User: What surface does this 63-residue minibinder cover on its target, the UPF0102 protein ENQ74_14590 from Terriglobia?

Target: MGRDAEDAAHRFLQSKGMRIVARNYRTRTGAAEVDLVAMDGSTLVFVEVKSRATSEFGAPDRAIDDAKRRKVLYGAIDFLHRCPQRPAGGIRFDVVSIVAGERPEIVHFRNAFRAEEQALGGRNGNAR

Starting binder: MSKEELIEEYKELSELYKEIQAEYEEAKAAGSPEAEPDVKLHARMLIMGEAYLEYLYKEIKNQ

The predicted pose of the binder on its target:
């Protein structure tokens, strides 16, 4: 089930011109994980794939709970540190929401969150 | 996560944070236009790391 959603997200992002560079990236301890890591031009994108069996209540949303956000945050830090080259276009966090059913719906939320700003209680300054 | 797992994660991230901080200082010291993207990226990574270290510390303390 989760593999099917990841496969769909993978193909969808490729159809949008992104290059998938890692799937199910985990740290050595397993404390952190990222569903998909992709390049969108020179930007490195960390993607969370959300799936629901049905859309019984409301539209797909971009919401990521705090626990998942932290796992993605740590996974992104670890991935970036181990990269041979830093991404010239920086980083971005996306969500791909997939609602299963007779007509599956895929919604891509680009730049769905800025984990450092949200996690730090609304710091306004970007590190420059 | 158990207390032991939280402590191990904290130690690993602390080591990574120190490495990122050293790279940040090196990039800043270079001062060239070609180093500017690295400075910005590392600064963002440090903010991200600080947020997660703070979370882990609180979780460990609340045991």
């Amino acid at each position: 089930m989760g593999r099917d959603a990841e496969d769909a997200a993978h193909r969808f992002l490729q159809s949008k011109g992104m290059r998938i560079v890692a799937r199910n990236y985990r740290t050595r301890t397993g404390a952190a994980e990222v569903d998909l890591v992709a390049m969108d031009g020179s930007t490195l994108v960390f993607v969370e794939v959300k799936s629901r069996a049905t859309s019984e209540f409301g539209a797909p949303d971009r919401a990521i709970d705090d626990a998942k956000r932290r796992k993605v945050l740590y996974g992104a830090i670890d991935f970036l540190h181990r990269c041979p080259q830093r991404p010239a276009g920086g980083i971005r966090f996306d969500v791909v929401s997939i609602v299963a059913g007779e007509r599956p719906e895929i919604v891509h939320f680009r730049n769905a969150f800025r984990a450092e700003e949200q996690a730090l209680g609304g710091r306004n300054g970007n590190a420059r | 996560m158990s207390k032991e797992e939280l402590i191990e994660e904290y130690k690993e991230l602390s080591e990574l944070y120190k490495e990122i901080q050293a790279e940040y200082e090196e990039a800043k010291a270079a001062g060239s236009p070609e180093a500017e993207p690295d400075v910005k990226l590392h600064a963002r990574m440090l903010i991200m790391g600080e947020a997660y270290l703070e979370y882990l510390y609180k979780e460990i303390k609340n045991q």

Expert: Its two helices cover a target helix running through Arg70, Leu73, Tyr74, Ile77, Leu80 and His81, the following loop at Arg86 and Pro87, and a strand at Ile91. The target's Ala31 and Glu116 lie alongside. All structures and changes in binding here are computed, not measured. Each round mutates the parent, the best binder so far, and is compared with it.

User: The first round pairs Leu13→Met with Pro37→Asn. Leu13 rests on the target's Tyr74, and Pro37 grazes its Ala88. Does this variant bind more tightly than the parent?

Expert: Yes, it is predicted to, and it becomes the parent. Met13 reaches the target's Ile77 as well as Tyr74, while Asn37 brushes the loop from Arg86 to Ala88. Flexible methionine may fit that greasy patch better, and removing proline may ease the binder's second helix, but either could be responsible.

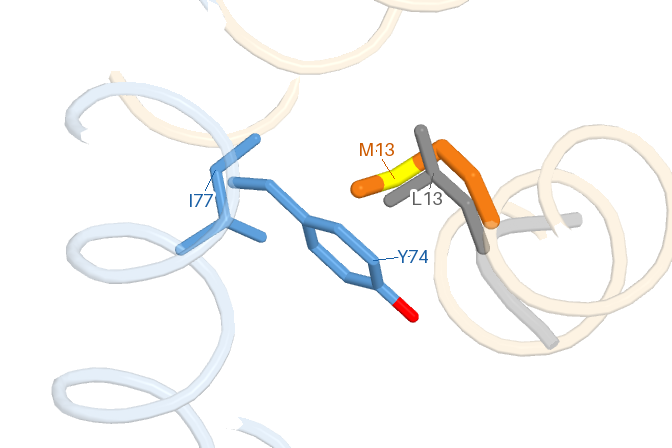
Leu13→Met by Tyr74 and Ile77, with the old side chain gray, the new one orange and target residues blue, as in every close-up. Only one of the repeated predictions is pictured each time, with dashes for its possible hydrogen bonds; the discussion ignores those that don't recur across predictions.

User: Binder Glu23 now hydrogen-bonds to the target's His81. Should Glu23→Thr bind worse?

Expert: No, about the same in the prediction, so the parent stays. Thr23 has no lasting target contact, but binder Glu19 picks up a hydrogen bond to His81, which may compensate.

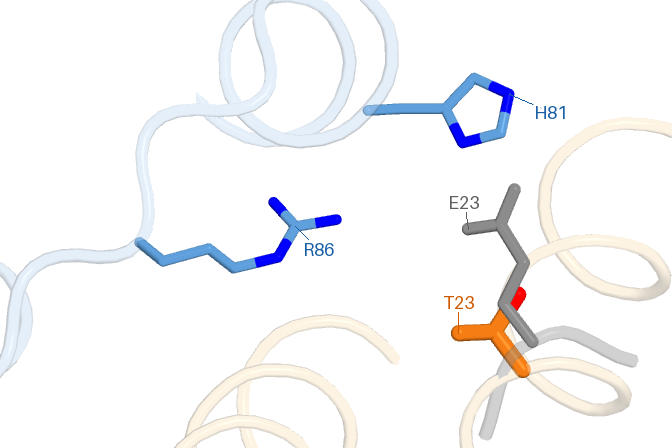
Glu23→Thr near the target's His81 and Arg86.

User: Evaluate Glu9→Gln. The glutamate lies against the target's Ala31 and Tyr74.

Expert: It probably outperforms the parent and is carried forward. Gln9 keeps only the Ala31 contact, while binder Glu19 gains a hydrogen bond to the target's His81, and binder Arg44 one to its Ile91 backbone. A neutral amide may be easier to shield from water than a charge.

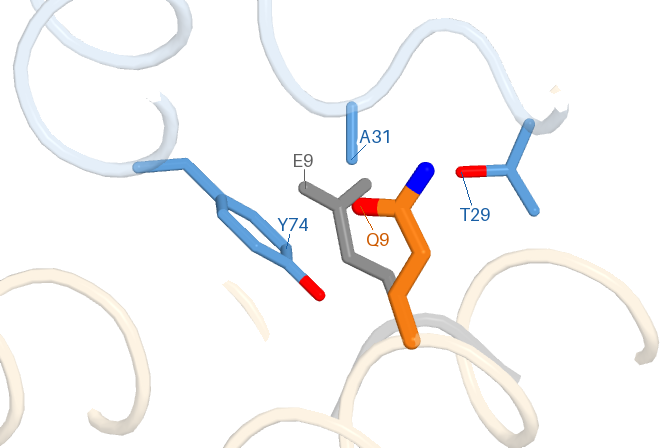
Glu9→Gln among the target's Thr29, Ala31 and Tyr74.

User: Leu41 sits against the target's Leu80, Arg86 and Pro87, and His42 against Arg86. Does Leu41→Ile with His42→Tyr tighten binding?

Expert: Yes, according to the prediction, and both join the parent. Ile41 trades the target's Leu80 for Gly90, while Tyr42 both lies against Arg86 and hydrogen-bonds to it. The pair seems to fit the loop more closely, though their shares cannot be separated.

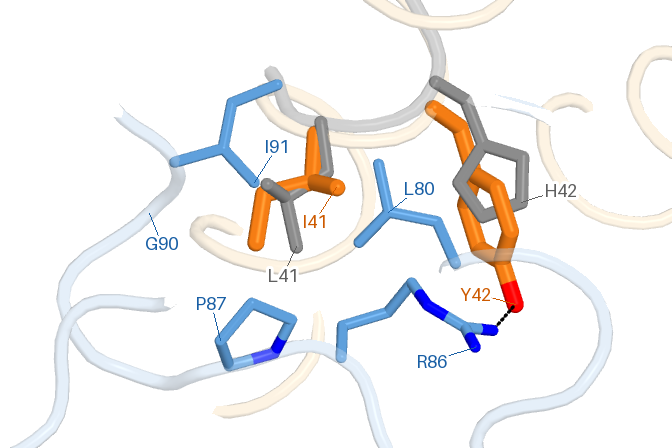
Leu41→Ile and His42→Tyr by the target's Leu80, Arg86, Pro87, Gly90 and Ile91.

User: Ile20 only skims the target's Ile77 and His81, while Tyr52 covers its Arg70, Leu73 and Tyr74. Should Ile20→Trp with Tyr52→Ile bind worse?

Expert: Yes, far worse is the prediction. Trp20 spreads over the target's Ile77, Leu80, His81 and Arg86, but Ile52 loses Arg70. Binder Met45 also comes off His81, and Met48 off Ile91. The bulky ring may wedge the second helix away, or branched isoleucine may fit poorly.

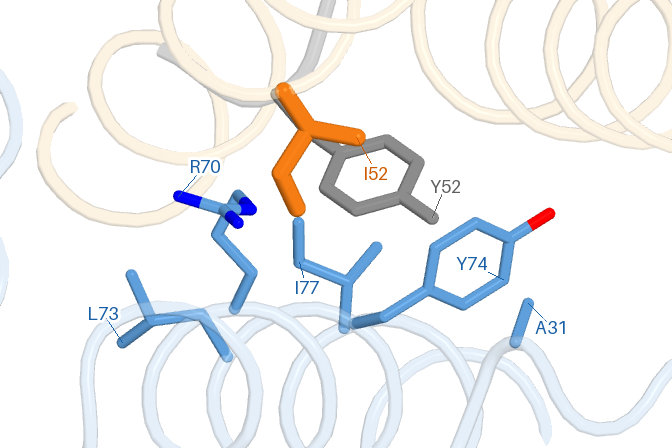
Tyr52→Ile near the target's Arg70, Leu73, Tyr74 and Ile77.

User: How do Ile20→Tyr and Tyr52→Gln, at those same sites, affect the binder?

Expert: It probably underperforms the parent. Tyr20 hydrogen-bonds to the target's helix around Ile77 and His81. Gln52 bonds to the Arg70 backbone and keeps Tyr74, but leaves Leu73. Binder Met45 and Met48 lose the same contacts as before, suggesting that the new hydrogen bonds do not repay the lost packing.

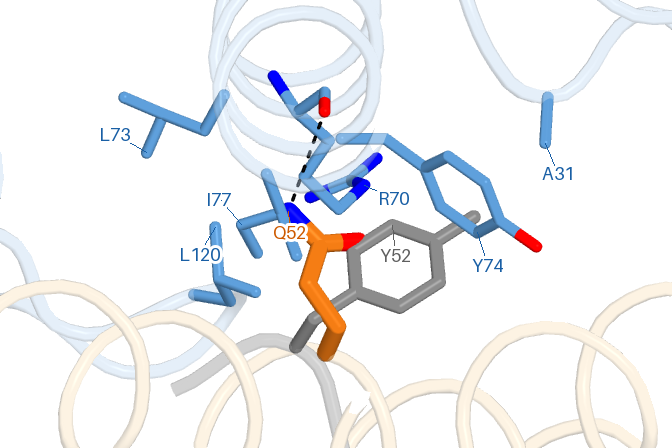
Tyr52→Gln near the target's Arg70, Leu73, Tyr74 and Ile77.

User: Does Tyr52→Leu alone, replacing the ring on the target's Arg70, Leu73 and Tyr74, bind more tightly?

Expert: No, it is expected to bind just as tightly, and the parent is kept. Leu52 touches all three residues, so nonpolar coverage seems to matter more here than the ring or its hydroxyl.

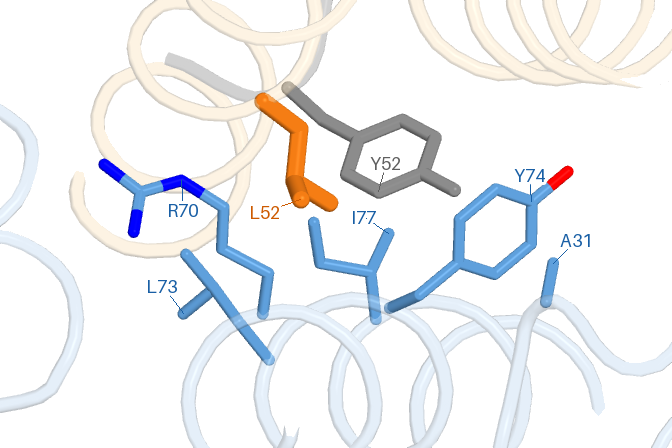
Tyr52→Leu near the target's Arg70, Leu73, Tyr74 and Ile77.

User: Gln9 now just brushes the target's Thr29 and Ala31. Asn37 hydrogen-bonds to its Pro87 backbone and touches Ala88. Should we expect worse binding from Gln9→Glu with Asn37→Ser?

Expert: Yes, much worse, as modelled. Glu9 returns to the target's Tyr74, and Ser37 has no stable contact, probably being too short to reach the loop. Restoring the charge undoes an earlier gain, so both mutations may contribute.

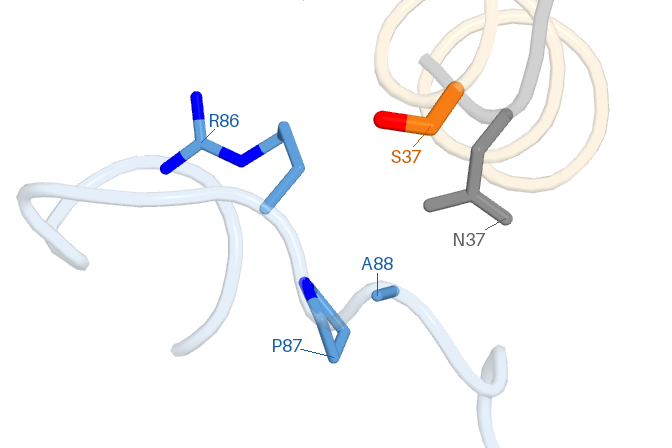
Asn37→Ser beside the target's Arg86, Pro87 and Ala88.

User: Assess Glu19→Leu. The glutamate lies against the target's His81 and hydrogen-bonds to it.

Expert: It probably falls far short of the parent. Leu19 hardly reaches His81 and cannot hydrogen-bond through its side chain. As this is the only mutation, it suggests that the histidine needs a polar partner here.

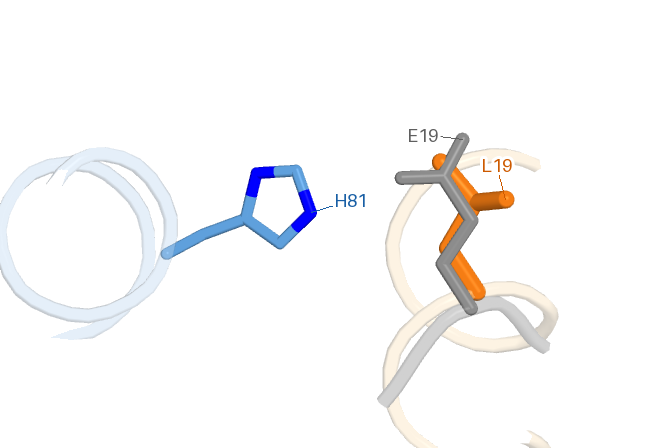
Glu19→Leu beside the target's His81.

User: Asp38 rests on the target's Arg86. Does Asp38→Tyr bind more tightly?

Expert: No, the prediction is less tightly. Tyr38 still touches Arg86, and binder Glu23 gains a salt bridge to it. However, binder Tyr42 loses its hydrogen bond to that arginine, and Asn37 lets go of the target's Pro87 and Ala88. The ring may crowd its neighbors, and it removes a negative charge beside a positive one.

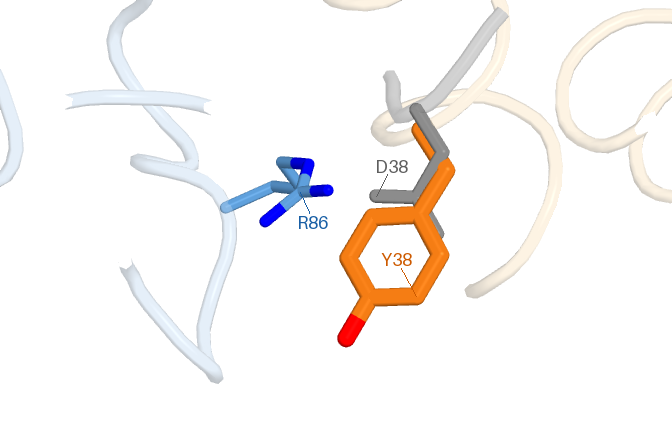
Asp38→Tyr beside the target's Arg86.

User: Asn37 holds the target's Pro87 and Ala88. Arg44 lies on its Ile91, hydrogen-bonds to that backbone and forms a salt bridge with Glu116, despite the like charge of Arg114 nearby. Should Asn37→Phe with Arg44→Ala bind worse?

Expert: Yes, far worse by prediction. Phe37 lies along the target's loop without the hydrogen bond, and Ala44 makes no lasting contact. Binder Glu19 also loses its bond to His81. Added nonpolar surface apparently cannot replace these polar anchors.

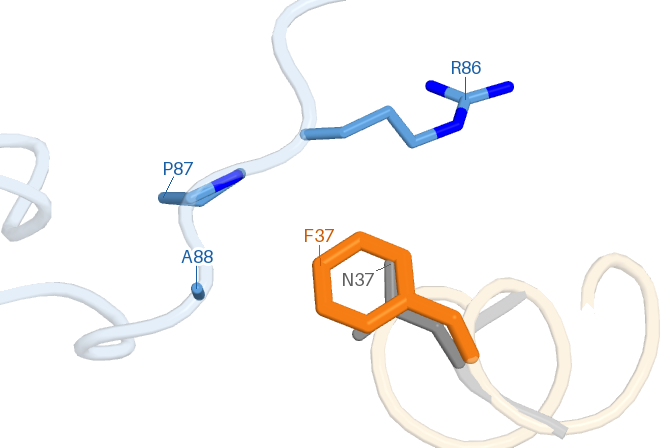
Asn37→Phe by the target's Arg86, Pro87 and Ala88, with the old binder laid onto the new pose.

User: Evaluate Ile20→Leu with Tyr52→Asp. Ile20 grazes the target's Ile77 and His81, and Tyr52 spans Arg70, Leu73 and Tyr74.

Expert: It probably does far worse than the parent, and it docks differently. Leu20 touches the target's Ile77, while Asp52 forms a salt bridge with Arg70 and a hydrogen bond with Tyr74. Those bonds may not make up for leaving Leu73 and placing a charge on a largely nonpolar patch, though Leu20 could share the blame.

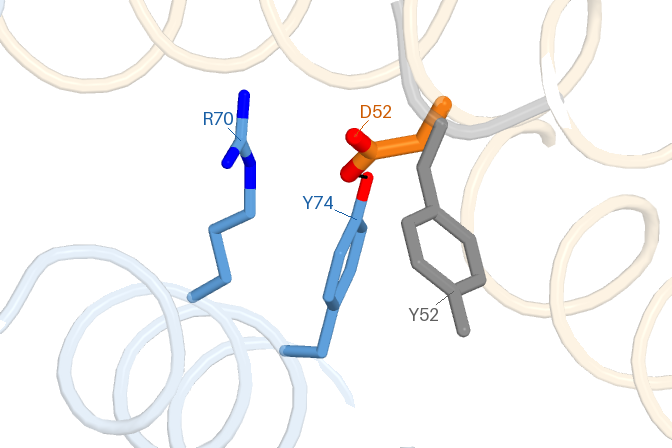
Tyr52→Asp by the target's Arg70 and Tyr74, with the old binder laid onto the new pose.

User: Arg44 links the target's Ile91 and Glu116, and Ala51 also touches Glu116. Does Arg44→Met with Ala51→Val give tighter binding?

Expert: No, the computed binding is weaker. Met44 keeps the packing on the target's Ile91 but loses the hydrogen bond and salt bridge. Val51 now meets its Arg70, Leu73, Gln118 and Ala119. Arginine's polar tip again looks valuable, although valine's extra bulk may also cost something.

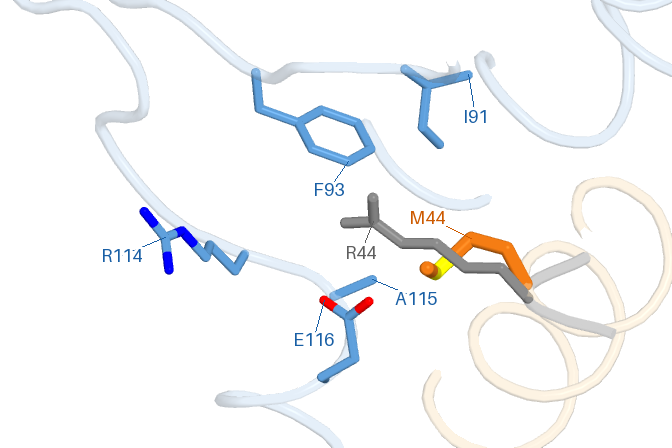
Arg44→Met near the target's Ile91, Phe93, Arg114 and Glu116.

User: Glu12 hydrogen-bonds to the target's Tyr74, and Ile41 nestles against its Arg86, Pro87 and Gly90. Should Glu12→Gln with Ile41→Thr bind worse?

Expert: Yes, it is predicted to be far worse. No reliable docking emerges, so contacts cannot explain the result. Glutamine may be a weaker hydrogen-bond acceptor, and threonine offers the loop less nonpolar surface.

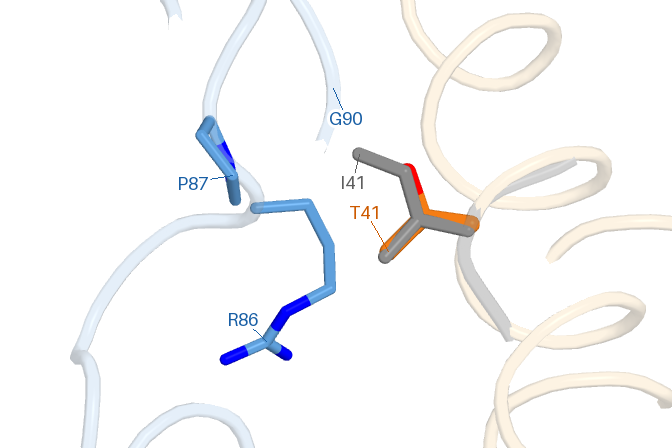
Ile41→Thr by the target's Arg86, Pro87 and Gly90, with the variant laid onto the parent's pose.

User: How does Ile41→Trp with Ile47→Arg compare? Ile41 sits on that same loop, and Ile47 against the target's Glu116.

Expert: It probably underperforms the parent by a wide margin. Trp41 adds contacts with the target's Leu80 and Ile91, but Arg47 finds no steady partner. The binder shifts, with its Leu16 leaving Ile77 and its Glu19 and Asn37 losing their hydrogen bonds. Tryptophan may be too large, though the arginine could contribute.

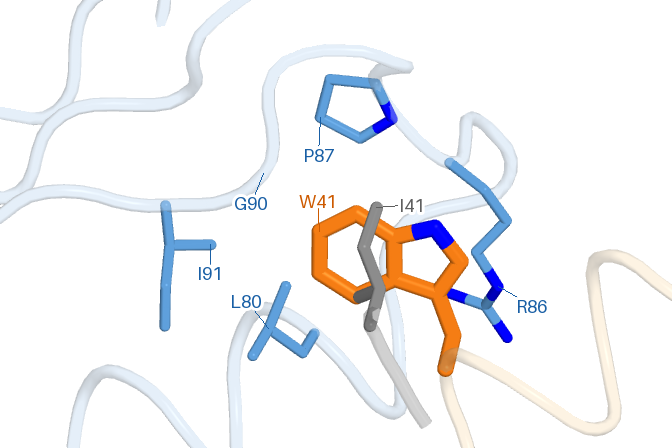
Ile41→Trp among the target's Leu80, Arg86, Pro87, Gly90 and Ile91.

User: Leu16 lies on the target's Ile77 and His81, and Tyr52 on Arg70, Leu73 and Tyr74. Does Leu16→Ser with Tyr52→Glu bind more tightly?

Expert: No, far less tightly in the prediction, and the binder has no trustworthy placement from which to read contacts. Both mutations remove hydrophobic surface facing the target's helix, which is a plausible cause.

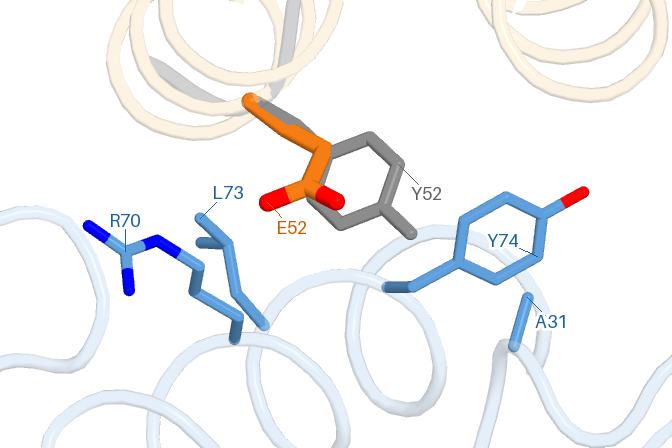
Tyr52→Glu near the target's Arg70, Leu73 and Tyr74, with the variant laid onto the parent's pose.

User: Which design is best overall?

Expert: The parent from round four, carrying Glu9→Gln, Leu13→Met, Pro37→Asn, Leu41→Ile and His42→Tyr. It is predicted to bind far better than the starting design, with a confidently modelled interface.

Final binder: MSKEELIEQYKEMSELYKEIQAEYEEAKAAGSPEAENDVKIYARMLIMGEAYLEYLYKEIKNQ

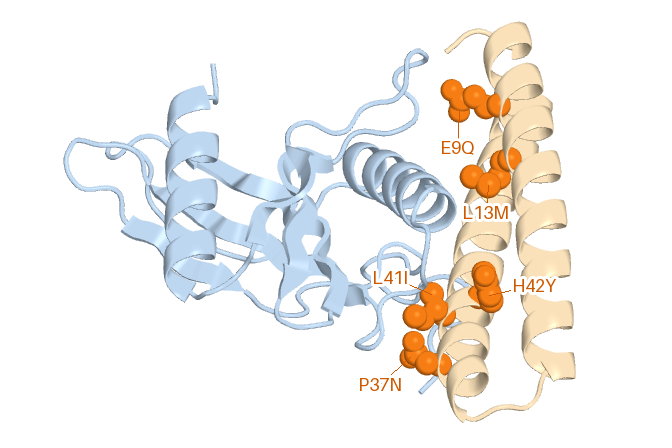
The final complex, with the target pale blue, the binder pale orange and side chains that differ from the start as orange spheres.

User: What does this target want from a binder?

Expert: The predictions favor nonpolar coverage of the target's helix from Leu73 to His81, supplied by binder Met13, Leu16, Met45, Met48 and either tyrosine or leucine at 52. Against the target's Arg86 loop, they favor a medium-sized hydrophobe like Ile41, with Tyr42 and a small acidic Asp38 beside the arginine.

Around that core, they favor polar anchors: binder Glu19 to His81, Asn37 to the Pro87 backbone, Arg44 to Ile91 and Glu116, and possibly Glu12 to Tyr74. Binder position 9 does better with neutral glutamine, while 23 tolerates threonine.

They argue against leucine at binder position 19 and tyrosine at 38. Less certainly, because these mutations come in pairs, they also disfavor large rings at 20, 37 and 41, polar or charged replacements at 16, 41 and 52, and losing the arginine at 44. Above all, they discourage gaining a local contact at the cost of existing packing and hydrogen bonds.